# Changing a nanobody's interface with a DUF2489 protein from Undibacterium

Target, a DUF2489 domain-containing protein (possibly one domain of it): MNHEDYVQSVHGQIVKTAMAMQSGEMSYLLGARKLDALRHEASVKNDDEDFMVFVAIASDTDDFPLGTVREYWDKDALAKLQPEIDAAETWAREHSEHICAKLIRRFS

Starting nanobody: EVQLVESGGGLVQAGGSLRLSCVASGIDIKLRLMAWYRQPPGNERDWVATIAIRSTLYADSVKGRFTVSRDNAKNTLYLQMNSLEPEDTATYYCWDILWDIWGQGTLVTVSS

Computed backbone of the complex, before any changes:
């Protein structure tokens, strides 16, 4: 795969991720982590304004157990933390759902 | 009406310090994702720093010299700039990411 084809495939992954966040298939916290990582391969500026919101969300929530890593956490600790994770999810959606639409338009 | 108003810019010698303010009205900046950007004369706008709830991010070029903070009581975002260099000369803007609102900017000139 040449570089241009790879970058186009990354653009496709950005769109699929943003759509999954909008539909609820992927959480905004997990989606932010994925979009933060994908930006490095998308041929965009490191400080691209459309990605900076996801960089910030990922950084602010990087210590939360999300996805399969939750299986390794103590149940009582996880239950105590869960309200904070839920609040962060709401906060992340509020700050970034309109940017998901921008990413879809930009990279489609 | 939501507004962001930057102030505190001016002329300063290299090695000096300056604190910029961004006063917000019409919104509460508590818990907001907010950022500082700067535009050097004749150049594109560059990211400086972003402040979230628990974390703060800095561009490599300013890390260790600049500090962003907020004062919720005054509804004000600050950028403390230390060890200023001529390359820091720019118009500095604050940005509310949720509302996509920019201030008018404040000019910082660092002389040798």

The target site is mostly helical. It combines nonpolar residues (M52, V53, V55, A56, W91) with many acids, including D47, E49, D60, D63 and E94. Numbering runs sequentially along each chain, with no antibody scheme.

All structures and binding effects here are predictions, and nothing has been measured. Each design changes the binder and is compared with the reference, the best design so far, initially the starting nanobody.

## Design 1: positions 52, 53 and 55

Changing A to L at position 52, I to T at 53 and S to R at 55 gives a design far inferior by the score. In the reference, all three CDR2 residues contact the target's D60, and the first two also rest against its W91. The new design has no reliable pose, so no single change can be blamed.

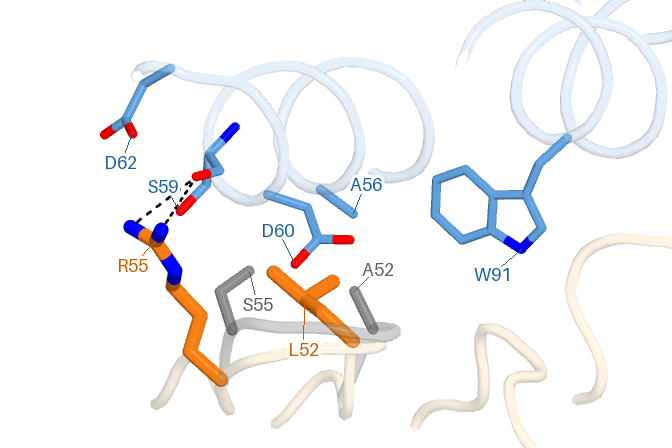
S to R at 55 and A to L at 52 near target S59, D60 and W91, with old side chains gray, new ones orange and target residues blue. Only one of the repeated predictions is pictured each time, with dashes for its possible hydrogen bonds; some don't hold up in repeat predictions, and the text doesn't count them.

## Design 2: position 52

A to M at position 52 is inferior by the score. Alanine fits against the target's D60 and W91, whereas methionine contacts A56 and D60. The binder's L57 also loses its packing on target V55 and A56. This spot probably has little room for a longer side chain.

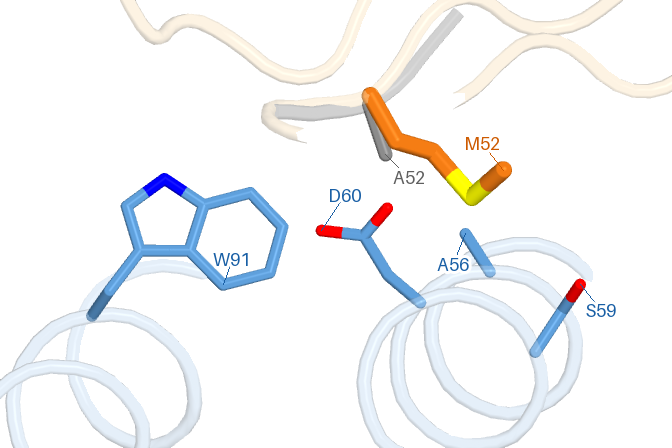
A to M at 52, with target A56, D60 and W91.

## Design 3: positions 33 and 57

With L to F at position 33 and L to R at 57, the design is far inferior by the score. The old leucines cover target A56, W91 and H95 (from 33) and V55, A56 and S59 (from 57). No dependable pose emerges. Extra bulk or a charge on this largely nonpolar surface could be responsible.

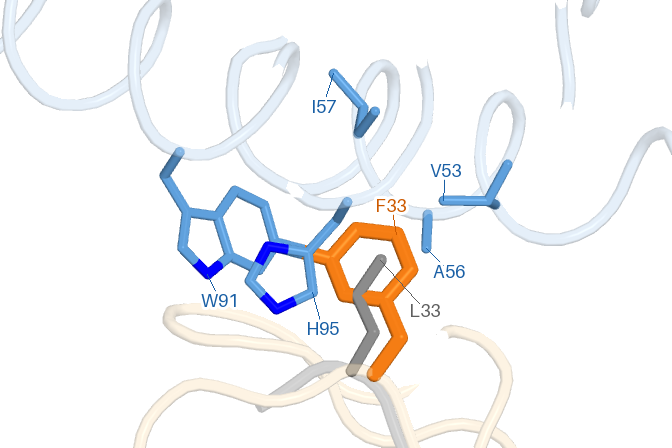
L to F at 33, with target A56, W91 and H95.

## Design 4: positions 31 and 32

L to E at position 31 plus R to H at 32 is far superior by the score and becomes the reference. Position 31 keeps its backbone hydrogen bond to target W91, and 32 still only grazes target H95. The binder's L98 gains packing against target E94. These small differences do not explain so large a gain, and neither change can take the credit alone.

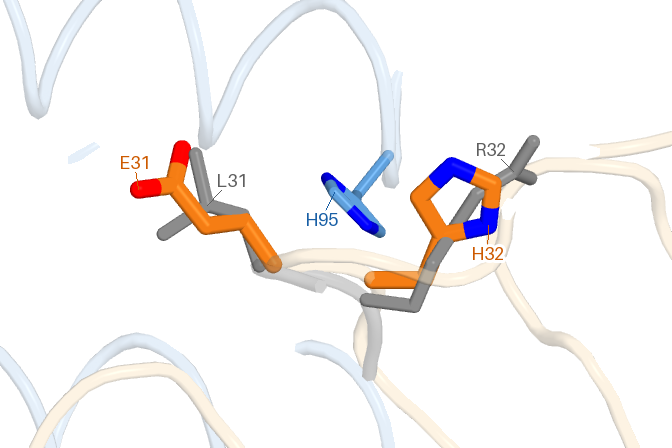
L to E at 31 and R to H at 32, with target H95.

## Design 5: positions 57, 98 and 100

Here the changes are L to Y at position 57, L to F at 98 and D to Y at 100, and the result is far inferior by the score. Binder Y57 hydrogen-bonds to target D60 but gives up V55 and A56. Binder F98 keeps the old contacts, and Y100 reaches target D50, I99 and K102, where aspartate had no stable partner. Meanwhile, the binder loses hydrogen bonds from I53 and S55 to target D60, plus R45's salt bridge to target E49. Those losses may outweigh the additions.

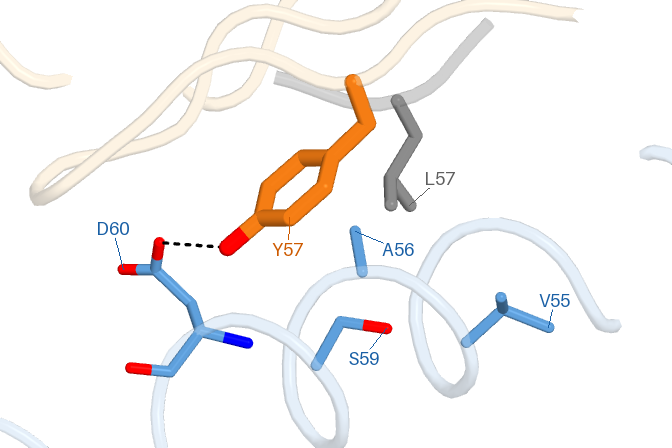
L to Y at 57, with target V55, A56, S59 and D60.

## Design 6: positions 57 and 98

Pairing L to F at position 57 with L to V at 98 is far inferior by the score. Binder F57 adds target M52 to leucine's contacts, while V98 trades packing on target E94 for a backbone hydrogen bond to target H98. The binder's A52 loses contact with target W91, suggesting that the ring shifts CDR2.

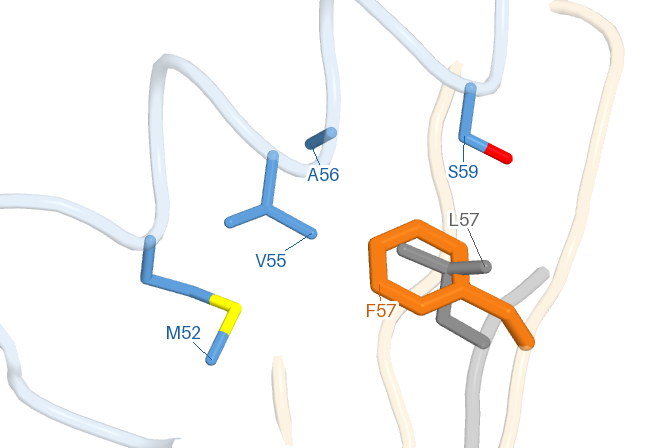
L to F at 57, with target M52, V55, A56 and S59.

## Design 7: positions 33, 55 and 57

A design with L to W at position 33, S to K at 55 and L to M at 57 is far inferior by the score. Its placement is too uncertain to assign contacts. The reference's L33 nestles among target A56, I57, W91 and H95, so tryptophan may crowd that spot, though the other changes could contribute.

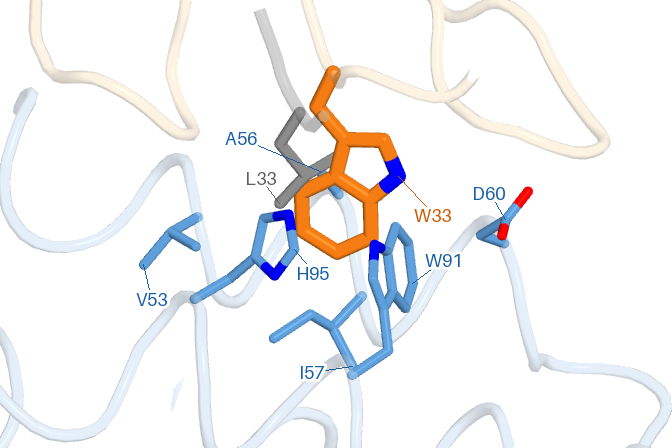
L to W at 33, with target A56, I57, W91 and H95.

## Design 8: position 54

Changing R to M at position 54 leaves the design inferior by the score. Methionine preserves the packing and backbone hydrogen bond to target D60, but cannot form arginine's salt bridge with target D63. The positive charge appears useful beside this acidic loop.

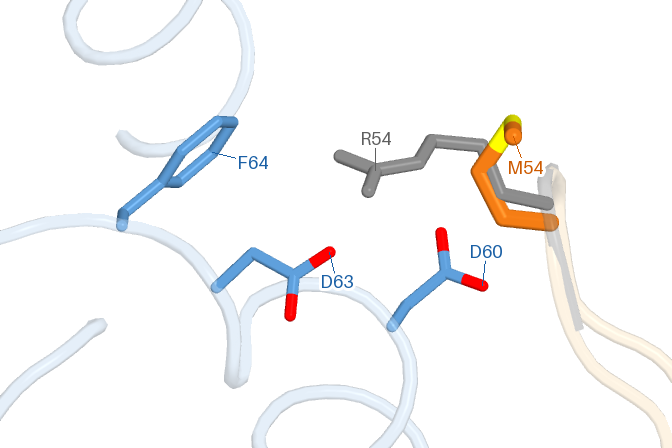
R to M at 54, with target D60, D63 and F64.

## Design 9: position 31

By the score, E to P at position 31 is inferior. The backbone hydrogen bond to target W91 survives, so the contacts offer no explanation. Losing the charge or constraining CDR1 might matter.

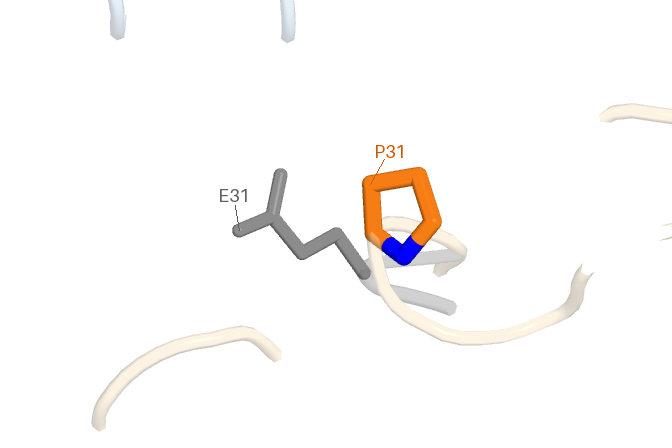
E to P at 31, with no target residue close enough to draw.

## Design 10: positions 33, 57 and 97

L to H at position 33, L to W at 57 and I to F at 97 together are far inferior by the score. Rings replace three aliphatic side chains that lie against the target's helices, including binder I97 on target V53. No trustworthy pose results, leaving crowding as only a plausible cause.

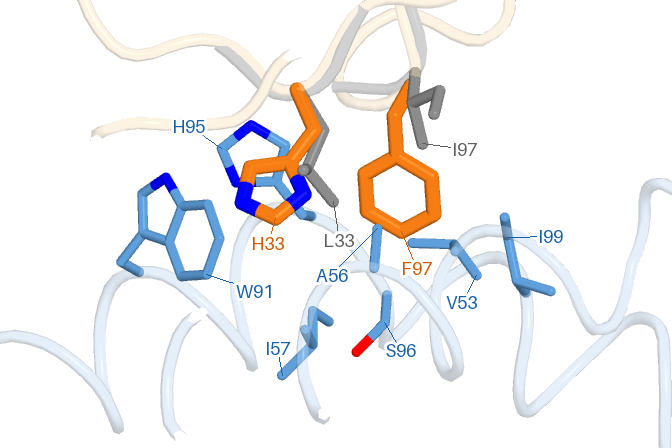
L to H at 33 and I to F at 97, laid onto the earlier design's pose, with target V53, A56, W91 and H95.

## Design 11: position 55

S to D at position 55 is about level by the score, and the reference stays. Serine's side-chain hydrogen bond to target D60 gives way to one with target S59, while the backbone bond to D60 persists. That exchange may explain why an acid is tolerated here.

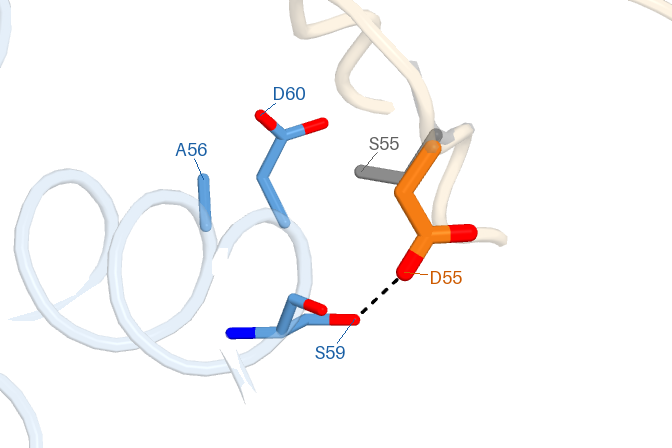
S to D at 55, with target A56, S59 and D60.

## Design 12: positions 54, 98 and 100

Combining R to Y at position 54, L to F at 98 and D to L at 100 proves far inferior by the score. Binder F98 retains target E94 and H95, and L100 picks up target H98. Tyrosine at 54 drops the salt bridge to target D63, as methionine does, which probably explains part of the decline.

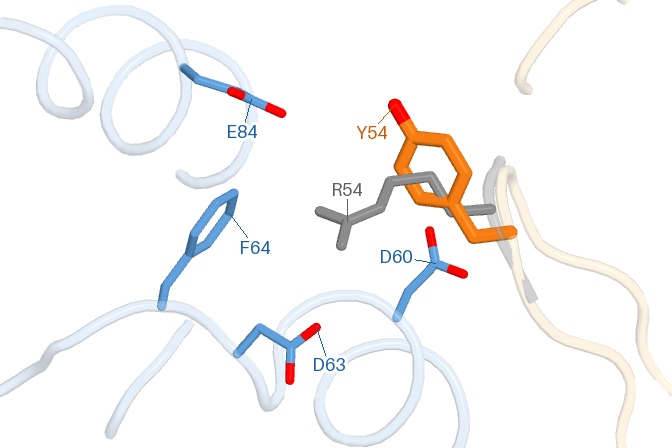
R to Y at 54, with target D60, D63, F64 and E84.

## Design 13: positions 97 and 98

With I to P at position 97 and L to V at 98, the design roughly ties by the score and is not kept. Proline still covers target V53 and adds a backbone hydrogen bond to target H98. Valine keeps target H95 but loses E94. Its tolerance here points toward F57 as the likelier problem in design 6.

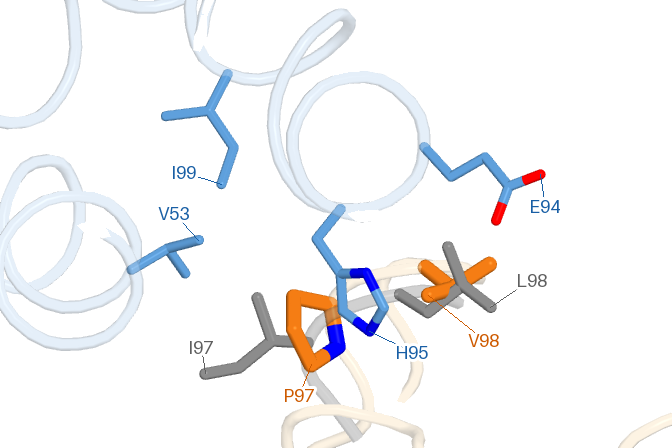
I to P at 97 and L to V at 98, with target V53, E94 and H95.

## Design 14: positions 32 and 50

H to F at position 32 with T to W at 50 comes out far inferior by the score. Position 32 remains peripheral. Threonine only brushes target A56, while tryptophan packs against both it and M52. However, binder D46 loses its salt bridge to target K45, and binder I53 its backbone bond to target D60. The larger ring may push its neighbors out of place.

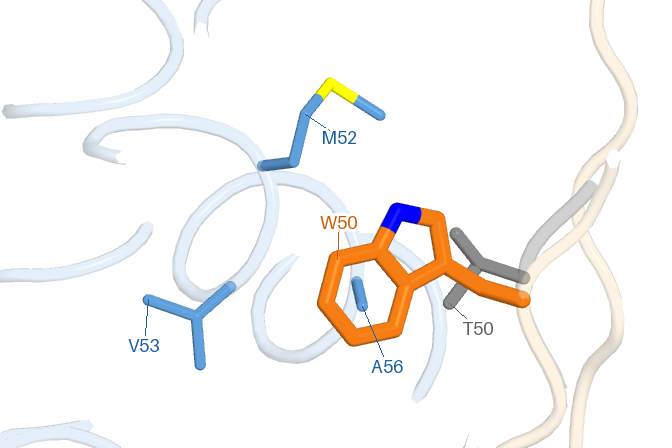
T to W at 50, with target M52, V53 and A56.

## Design 15: position 98

L to K at position 98 is superior by the score and becomes the reference. Lysine's hydrocarbon stem preserves packing against target E94 and H95, while its charged tip adds a salt bridge to E94, a likely source of the gain. Binder W95 also gains contact with target V53.

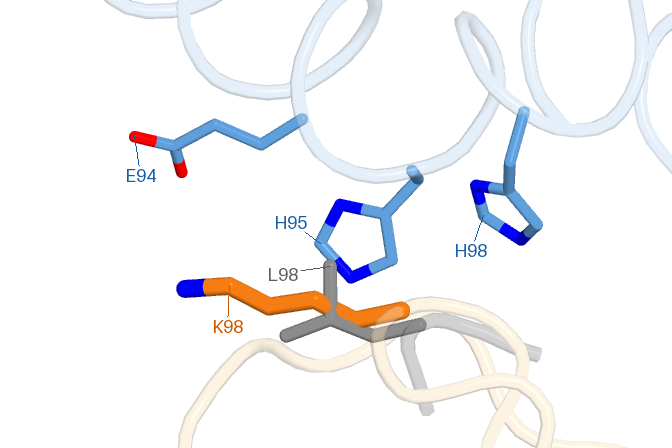
L to K at 98, with target E94, H95 and H98.

## Design 16: positions 53, 55 and 57

Changing I to R at position 53, S to K at 55 and L to I at 57 yields a design superior by the score, which becomes the reference. Binder R53 stays against target W91 but loses the backbone bond to D60. Binder K55 keeps its own backbone bond to target D60, hydrogen-bonds to the backbone of S59 and forms a salt bridge with D62. Binder I57 retains target V55 and A56 but not S59. Binder L33 and K98 lose packing on target A56 and E94, respectively.

Added positive charge plausibly suits this acidic patch, though no change is isolated. Lysine at 55 also appears in design 7, so its companions evidently matter.

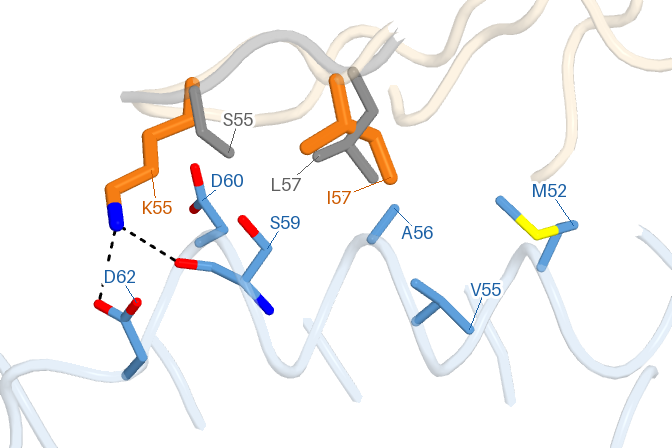
S to K at 55 and L to I at 57, with target V55, A56, S59, D60 and D62.

## What the target wants

The best design is design 16, which carries forward the changes from designs 4 and 15. It is far superior to the start by the score, with a confidently predicted interface.

Final nanobody: EVQLVESGGGLVQAGGSLRLSCVASGIDIKEHLMAWYRQPPGNERDWVATIARRKTIYADSVKGRFTVSRDNAKNTLYLQMNSLEPEDTATYYCWDIKWDIWGQGTLVTVSS

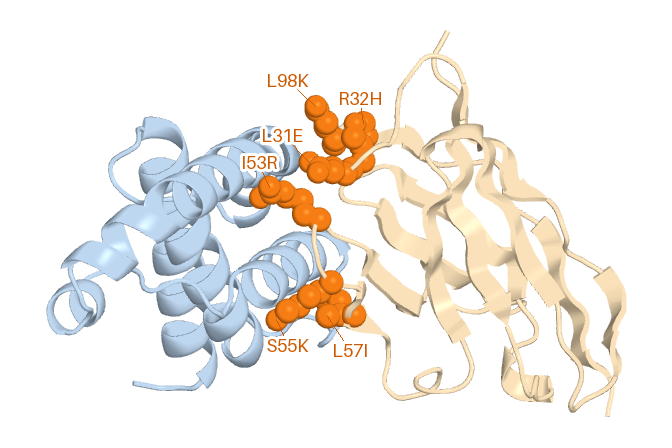
The whole final complex, with the target pale blue, the binder pale orange and side chains that differ from the start as orange spheres.

The predictions favor positive side chains facing the target's acids: binder R54 toward D63, K55 toward D62 and K98 near E94, although that last salt bridge is absent from the final model. They also favor binder E31 with H32, for unclear reasons, and accept R53 against target W91.

Against the helices, they favor modest aliphatic side chains: leucine at binder position 33, alanine at 52, leucine or isoleucine at 57, and isoleucine at 97, where proline is also tolerated. Preserve CDR2's backbone hydrogen bonds to target D60 from positions 54 and 55. The binder's framework contributes too, with Y37 and R45 on target E49 and W47 on target D47 and M52.

Avoid enlarging position 52, removing the charge at 54 or placing proline at 31. Be wary of rings at 33, 50 and 57: every design introducing one is far inferior by the score, though always alongside other changes.